# Editing a minibinder against a DUF6922 domain-containing protein

The target is a DUF6922 domain-containing protein from the Parcubacteria group.

Target sequence: MKRKTMVSKKQLPEIFRPFLWWAKWGDLDVEVDKEDIIVSAVNEGSLSHWRWLIGMYGKDTIRKVLENRLASEFHPESRSLAKAIFSLSGFRHARESIH

Starting binder sequence: SEEKLKELREYYEEKLEEFEDELKEAKKKGDEKEIEKVENQIKILKAMFIFLARKDNIDEEDIEEFKEFIN

In silico complex, binder last:
């Protein structure tokens, strides 16, 4: 059961809805779904979404989430900007990516 | 749009020149902390410009957010 769902409805702005089609909008929770929200917004969102993420989660949390994701999950431009803004050491890569 | 892309590029070029001048001054002073700071600002500026310039449609909000991030 998601606690505080009623309290947190205003925390995820409607501008996120178009690219979070994979979820039931009313069930999204900014703490429970944090990783999915971050990955989706970094890859599909605009700078407004990035600013909201930074305000909500902080740069350190976002950095840790992204560093554990595969580089191939993101558009090249999203990777480059994320590396610069969040000071990533890098994304992960598939073991076969050595080729 | 083309008009918004031109506006974005003009701001980018102006800001890049400003940061490059700041970097020259920092290097003349041997201020290693300022050098690192300005180099990071240039990295963000370039990455963000490319991120926005690849969009199909750049709007006024994109430009406003670009300026807010860079300031």

All structures and binding changes here are computational predictions, not experimental observations.

## Round 1: lysine 55 to tyrosine, phenylalanine 69 to valine

The starting binder is the first reference, meaning the best design so far. Its loop residue Lys55 grazes target Ser46, while its Phe69, on helix 3, rests against target Leu47, Trp50, Arg51, Ile54 and Ile85.

The pair is predicted to diminish binding sharply, and no reliable bound arrangement emerges. Valine is probably too short to cover this largely hydrophobic patch, though the tyrosine may contribute.

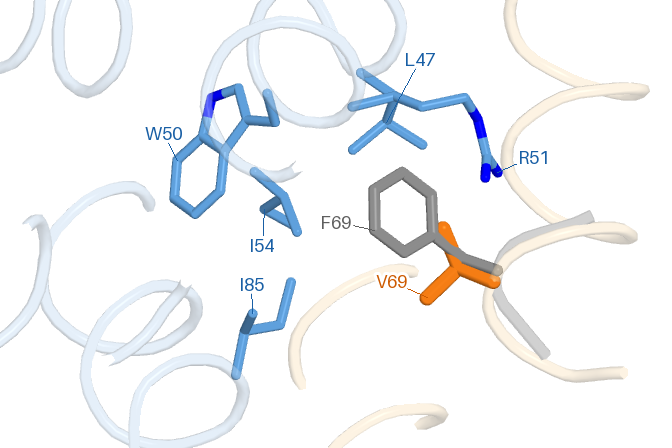
Phenylalanine 69 to valine, overlaid on the reference pose, with the old side chain gray, the new one orange and target Leu47, Trp50, Arg51, Ile54 and Ile85 blue. Each close-up shows one of several predicted models, with close polar atoms joined by dashes; the text counts only contacts that most of the models share.

## Round 2: phenylalanine 51 to arginine, glutamate 61 to asparagine

Binder Phe51, on helix 2, nestles among target Leu47, Trp50, Glu77, Ser78 and Leu81. On helix 3, binder Glu61 hydrogen-bonds to target Ser48.

These edits are predicted to be severely damaging. The binder cannot be placed with confidence, plausibly because a charged group suits the ring's mostly nonpolar site poorly.

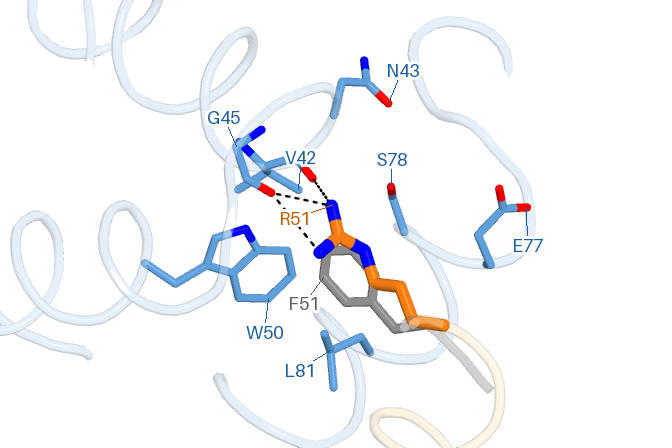
Phenylalanine 51 to arginine, near target Trp50, Glu77, Ser78 and Leu81.

## Round 3: isoleucine 44 to phenylalanine, glutamate 65 to tyrosine

The binder's Ile44, on helix 2, contacts target Ala84. Its Glu65, on helix 3, lies against target Leu47 and Ser48 and forms a salt bridge with target Arg51.

A large loss of binding is predicted, with no dependable pose. The two bulky rings may crowd the interface, and tyrosine cannot keep the charge pair.

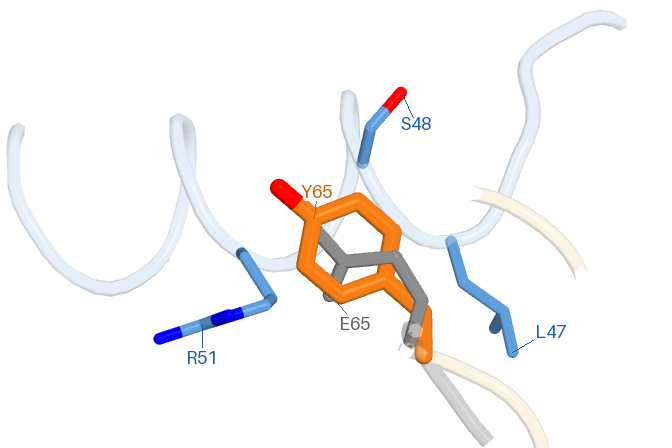
Glutamate 65 to tyrosine, with target Leu47, Ser48 and Arg51.

## Round 4: alanine 47 to isoleucine, phenylalanine 66 to methionine, phenylalanine 69 to alanine

Binder Ala47, on helix 2, fits against target Ser80 and Leu81. On the binder's helix 3, Phe66 brushes target Leu47 and Phe69 covers the hydrophobic patch.

Together the edits are predicted to diminish binding greatly, leaving the binder's placement uncertain. Isoleucine may overfill a tight spot, while alanine likely leaves the patch bare.

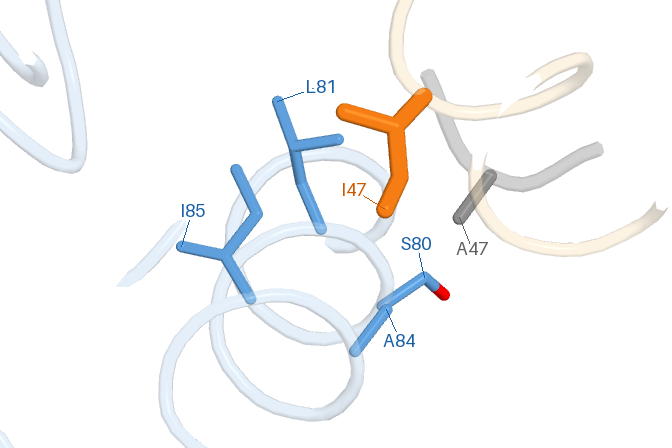
Alanine 47 to isoleucine, with target Ser80, Leu81, Ala84 and Ile85.

## Round 5: lysine 43 to glutamate, isoleucine 50 to threonine

Both positions lie on the binder's helix 2, where Lys43 just reaches target Ala84 and Ile50 skims target Glu77.

The combination is predicted to boost binding and becomes the reference. Binder Glu43 now settles against target Ala84, while Thr50 remains marginal. The closer contact may help, but neither edit is tested alone.

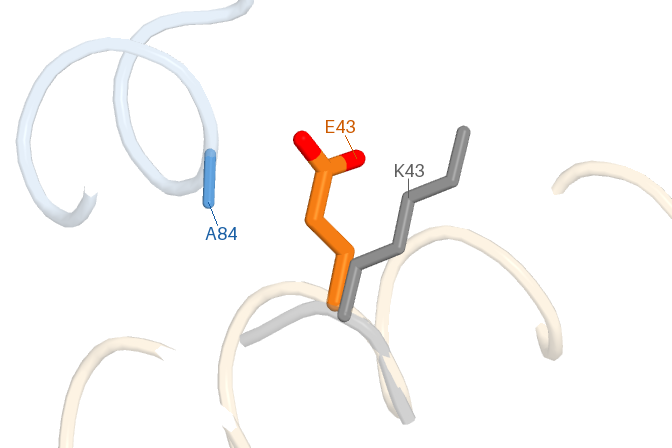
Lysine 43 to glutamate, beside target Ala84.

## Round 6: phenylalanine 51 to serine, glutamate 61 to lysine

Binder Phe51 occupies its site between target Leu47, Trp50 and Leu81. In this reference, binder Glu61 only grazes target Ser48.

The predicted effect is very damaging, and no credible complex forms. Small, polar serine fares much as arginine does, which suggests that the site needs a large hydrophobic group.

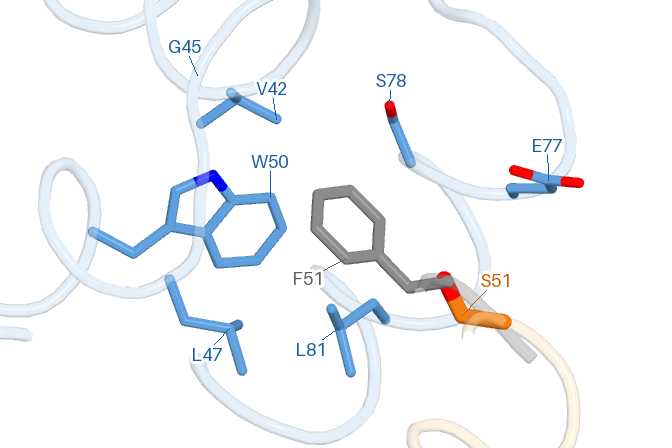
Phenylalanine 51 to serine, near target Leu47, Trp50, Glu77 and Leu81.

## Round 7: glutamate 65 to valine, phenylalanine 66 to histidine, phenylalanine 69 to tryptophan

Along the binder's helix 3, Glu65 contacts target Leu47 and Ser48 and pairs with target Arg51. Binder Phe66 skims target Leu47, and Phe69 spans its patch.

This set is predicted to diminish binding. Binder Val65 touches target Leu47 and Arg51 without a salt bridge, His66 stays peripheral, and Trp69 keeps the patch except for target Leu47. Binder Glu61 gains contact with target Ser48 and a salt bridge to target Arg51, and binder Asp62 hydrogen-bonds to the target's Leu47 backbone. These polar gains apparently cannot offset the altered packing.

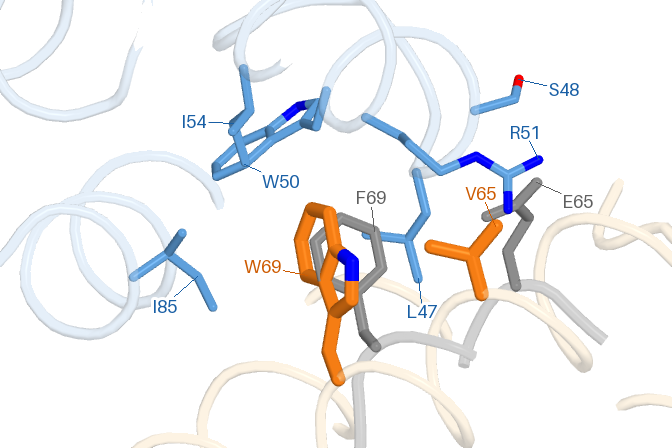
Phenylalanine 69 to tryptophan and glutamate 65 to valine, near target Leu47, Trp50 and Arg51.

## Round 8: aspartate 62 to tryptophan, phenylalanine 69 to methionine

Binder Asp62, on helix 3, lightly touches target Leu47, part of the patch under binder Phe69.

Binding is predicted to fall steeply, and the pose is unresolved. Flexible methionine may be a poor substitute for a flat ring, or the tryptophan may get in the way.

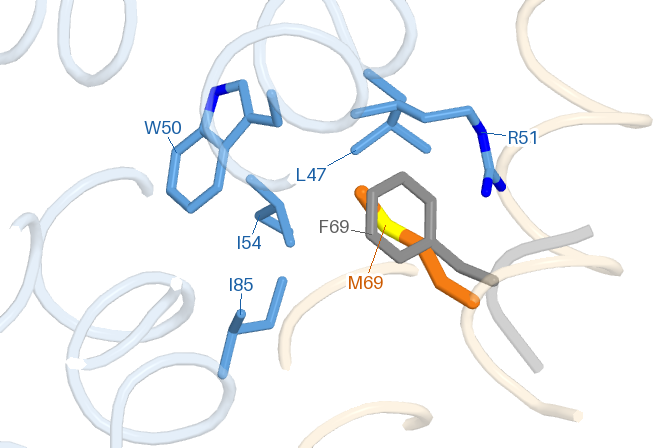
Phenylalanine 69 to methionine, overlaid on the reference pose, with target Leu47, Trp50, Arg51, Ile54 and Ile85.

## Round 9: glutamate 22 to leucine, threonine 50 to valine, arginine 54 to alanine

Binder Glu22, on helix 1, has no lasting target contact. On the binder's helix 2, Thr50 grazes target Glu77, and Arg54 lies against that glutamate in a salt bridge.

The trio is predicted to be advantageous and is carried into the reference. Binder Ala54 still meets target Glu77, Val50 only brushes it, and Leu22 stays off the interface. The salt bridge thus appears dispensable. Contacts do not explain the gain, though leucine and valine might stabilize the binder's fold.

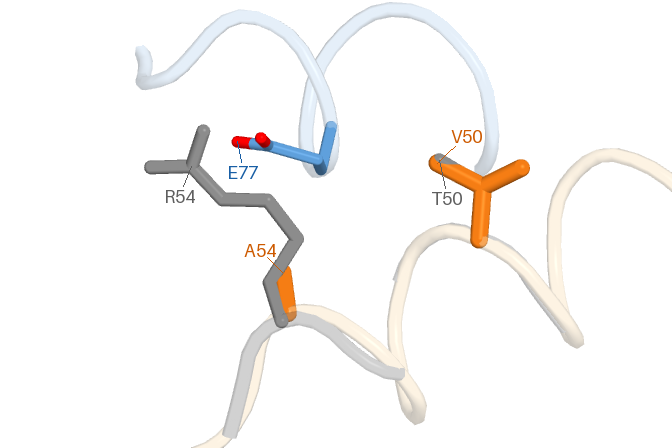
Arginine 54 to alanine and threonine 50 to valine, beside target Glu77.

## Round 10: glutamate 68 to serine, phenylalanine 69 to leucine

Binder Glu68, on helix 3, leans on target Arg51. Its neighbor Phe69 now contacts target Leu47, Trp50, Arg51 and Ile54.

The edits are predicted to be highly damaging. Binder Ser68 scarcely reaches target Arg51, and Leu69 retains only target Leu47. Elsewhere, binder Phe51 gains target Ser46 and binder Lys55 hydrogen-bonds to the target's Gly45 backbone, while binder Glu61 loses a hydrogen bond to target Ser48. Hydrophobicity without the ring's breadth seems insufficient at position 69.

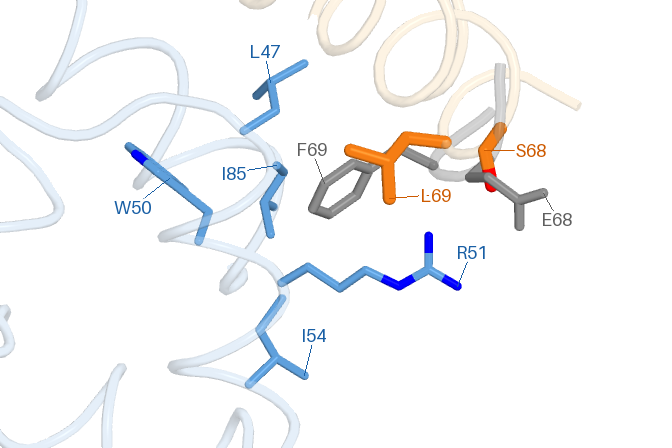
Phenylalanine 69 to leucine and glutamate 68 to serine, near target Leu47, Trp50 and Arg51.

## Round 11: glutamate 68 to tyrosine, phenylalanine 69 to histidine

Binder Glu68 and Phe69 both touch target Arg51, with the ring also covering the nonpolar residues nearby.

Predicted binding diminishes substantially. Binder Tyr68 contacts and hydrogen-bonds to target Arg51, but His69 holds only that arginine. A smaller, polar ring probably matches the patch poorly.

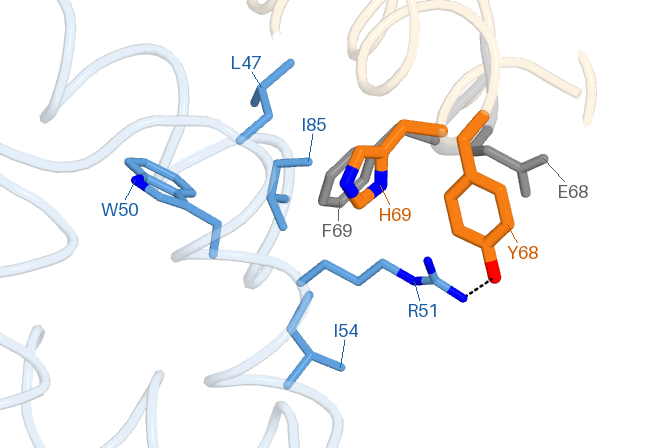
Phenylalanine 69 to histidine and glutamate 68 to tyrosine, near target Trp50, Arg51 and Ile54.

## Round 12: isoleucine 44 to valine, glutamate 61 to aspartate, phenylalanine 69 to alanine

Each edit shortens a binder side chain: Ile44 contacts target Ala84 and Ile85, Glu61 hydrogen-bonds to target Ser48, and Phe69 covers the patch.

The change is predicted to be damaging. Binder Val44 keeps only target Ala84, while Asp61 and Ala69 make no steady contact. New hydrogen bonds, from binder Lys55 to the target's Gly45 backbone and binder Asp62 to target Ser46, may partly cushion the lost packing.

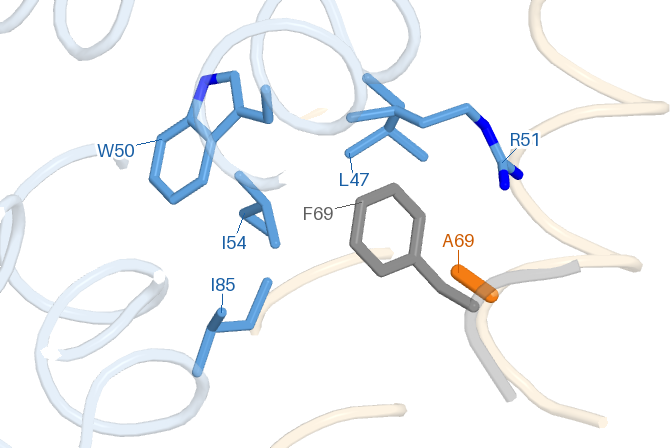
Phenylalanine 69 to alanine, with target Leu47, Trp50, Arg51, Ile54 and Ile85.

## Round 13: asparagine 40 to glutamine, alanine 54 to arginine, aspartate 56 to glycine

On the binder's helix 2, Asn40 brushes target Ala84 and Ala54 meets target Glu77. Its loop residue Asp56 has no regular target partner.

The edits are predicted to be tolerated, with binding about level, so the reference stands. Binder Gln40 hydrogen-bonds to the target's Ala84 backbone, and Arg54 touches target Glu77 without restoring the salt bridge. Binder Glu68 trades packing for a salt bridge with target Arg51. Such polar contacts may gain little over contact with water.

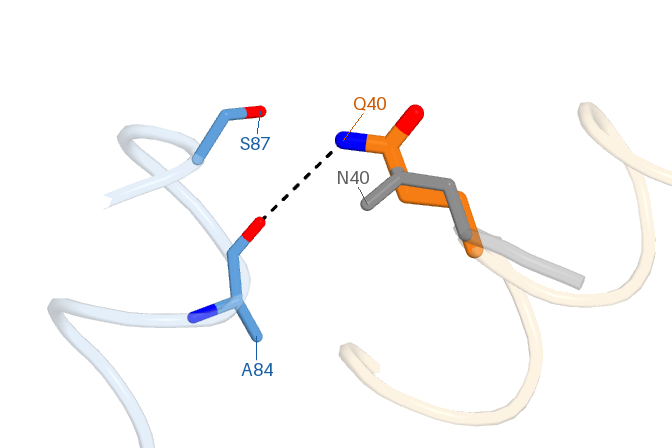
Asparagine 40 to glutamine, with target Ala84 and Ser87.

## Round 14: phenylalanine 51 to asparagine, glutamate 65 to serine

Binder Phe51 sits among target Leu47, Trp50 and Leu81, and binder Glu65 pairs with target Arg51.

This pair is predicted to diminish binding drastically, with no trustworthy pose. Another polar replacement for the Phe51 ring is a likely cause, although serine also shortens the reach of position 65.

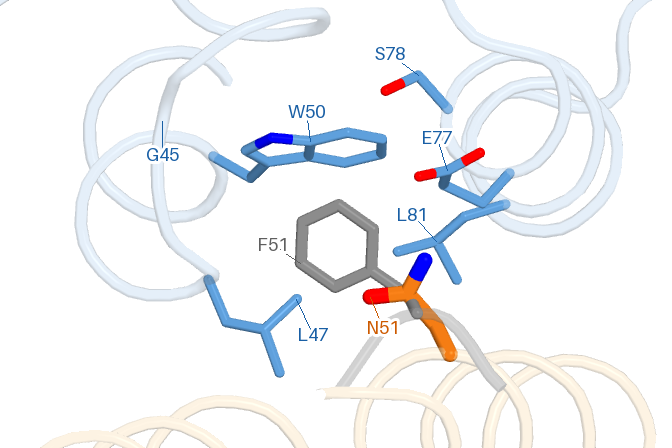
Phenylalanine 51 to asparagine, near target Leu47, Trp50, Ser78 and Leu81.

## Round 15: glutamate 61 to histidine, glutamate 65 to glutamine

Binder Glu61 hydrogen-bonds to target Ser48. Binder Glu65 rests on target Leu47 and Ser48 while bridging to target Arg51.

The predicted effect is roughly neutral, and the edits are not kept. In the binder, His61 preserves the hydrogen bond and Gln65 the packing. Binder Glu68 switches from packing to a salt bridge with target Arg51, and binder Lys55 hydrogen-bonds to the target's Gly45 backbone. The charge at position 65 seems replaceable, perhaps because a neighbor supplies it.

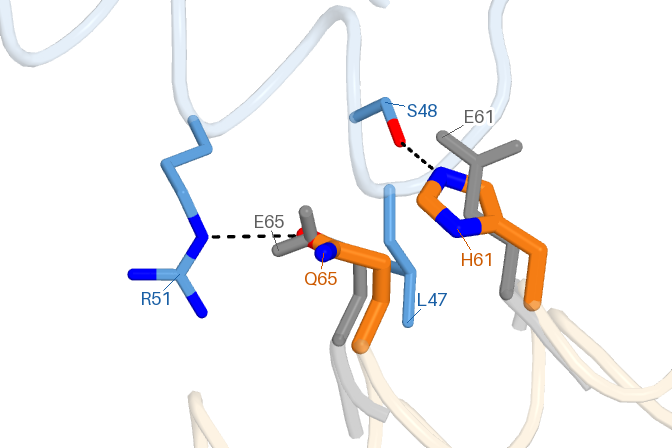
Glutamate 65 to glutamine and glutamate 61 to histidine, with target Leu47, Ser48 and Arg51.

## Round 16: methionine 48 to isoleucine, aspartate 62 to glutamate

Binder Met48, on helix 2, spans target Leu47 and Leu81. Binder Asp62 skims target Ser46 and Leu47.

These edits are predicted to be strongly damaging. Binder Ile48 reaches only target Leu81, and Glu62 grazes only target Ser46. Binder Lys55 gains a hydrogen bond to the target's Gly45 backbone, but binder Glu61, Glu68 and Phe69 lose their hold on target Ser48, Arg51 and Trp50, respectively. Shorter, branched isoleucine may shift how the helices sit.

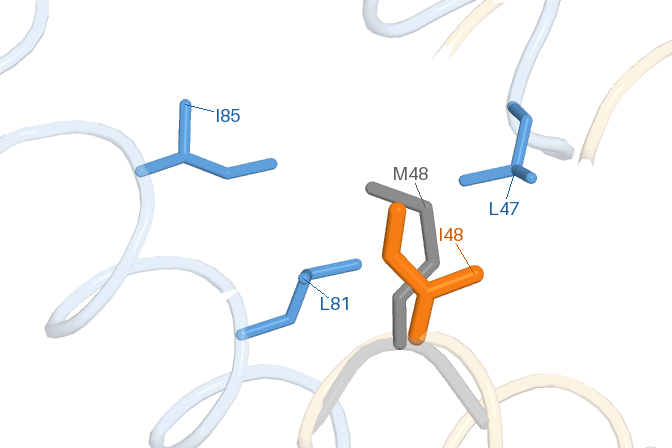
Methionine 48 to isoleucine, with target Leu47, Leu81 and Ile85.

## Round 17: lysine 4 to leucine, alanine 53 to leucine

Neither binder Lys4, on helix 1, nor Ala53, on helix 2, consistently touches the target.

The two leucines are predicted to boost binding, making this the reference. Neither contacts the target steadily, and binder Glu61 loses its hydrogen bond to target Ser48, so the interface offers no explanation. Better packing within the binder is one possibility.

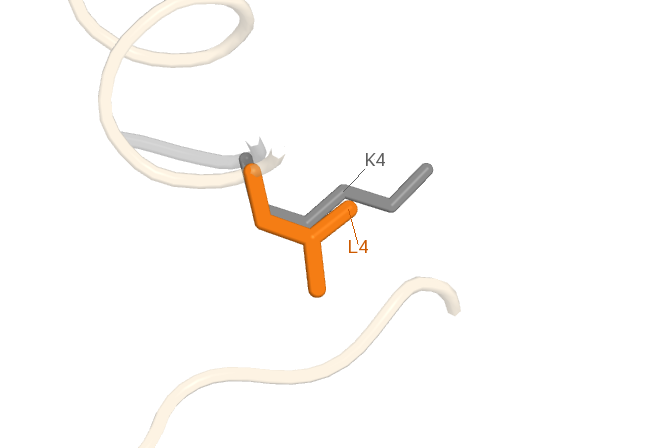
Lysine 4 to leucine, with no target residue close enough to show.

## The resulting design

The round 17 design is the best overall and is predicted to bind far better than the start. It carries lysine 4 to leucine, glutamate 22 to leucine, lysine 43 to glutamate, isoleucine 50 to valine, alanine 53 to leucine and arginine 54 to alanine.

Final sequence: SEELLKELREYYEEKLEEFEDLLKEAKKKGDEKEIEKVENQIEILKAMFVFLLAKDNIDEEDIEEFKEFIN

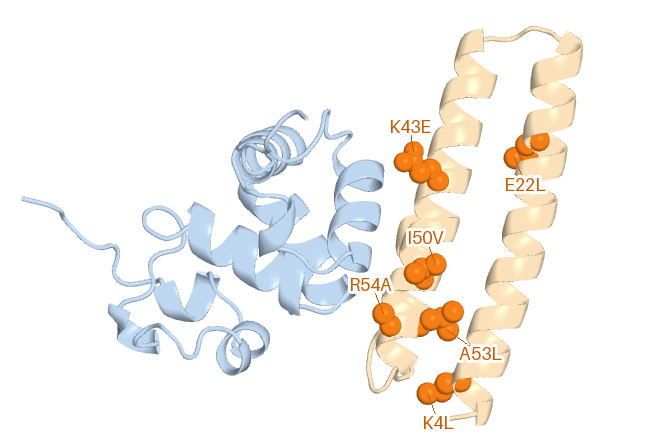
The final complex, with the target pale blue, the binder pale orange and side chains that differ from the start as orange spheres.

## What this target wants from a binder

The predictions favor a hydrophobic face on helices 2 and 3, anchored by two phenylalanines. Binder Phe51 sits among target Leu47, Trp50, Glu77, Ser78 and Leu81, and binder Phe69 covers target Leu47, Trp50, Arg51, Ile54 and Ile85. Every variant replacing either ring is predicted to bind worse, though each also carries other edits.

Around them, the favored binder keeps long, flexible Met48 across target Leu47 and Leu81, Leu52 on target Leu47, small Ala47 against target Ser80 and Leu81, and Ile44 on target Ala84 and Ile85. At the rim, its Asn40 and Glu43 meet target Ala84. Binder position 65 suits glutamate, or glutamine when a nearby acid pairs with target Arg51.

The predictions argue against shrinking, enlarging or adding polarity to the central residues, and extra polar contacts do not appear to repay lost packing. The predicted gains come from grouped edits at the rim or away from the target, mostly toward nonpolar side chains, that leave the central face intact.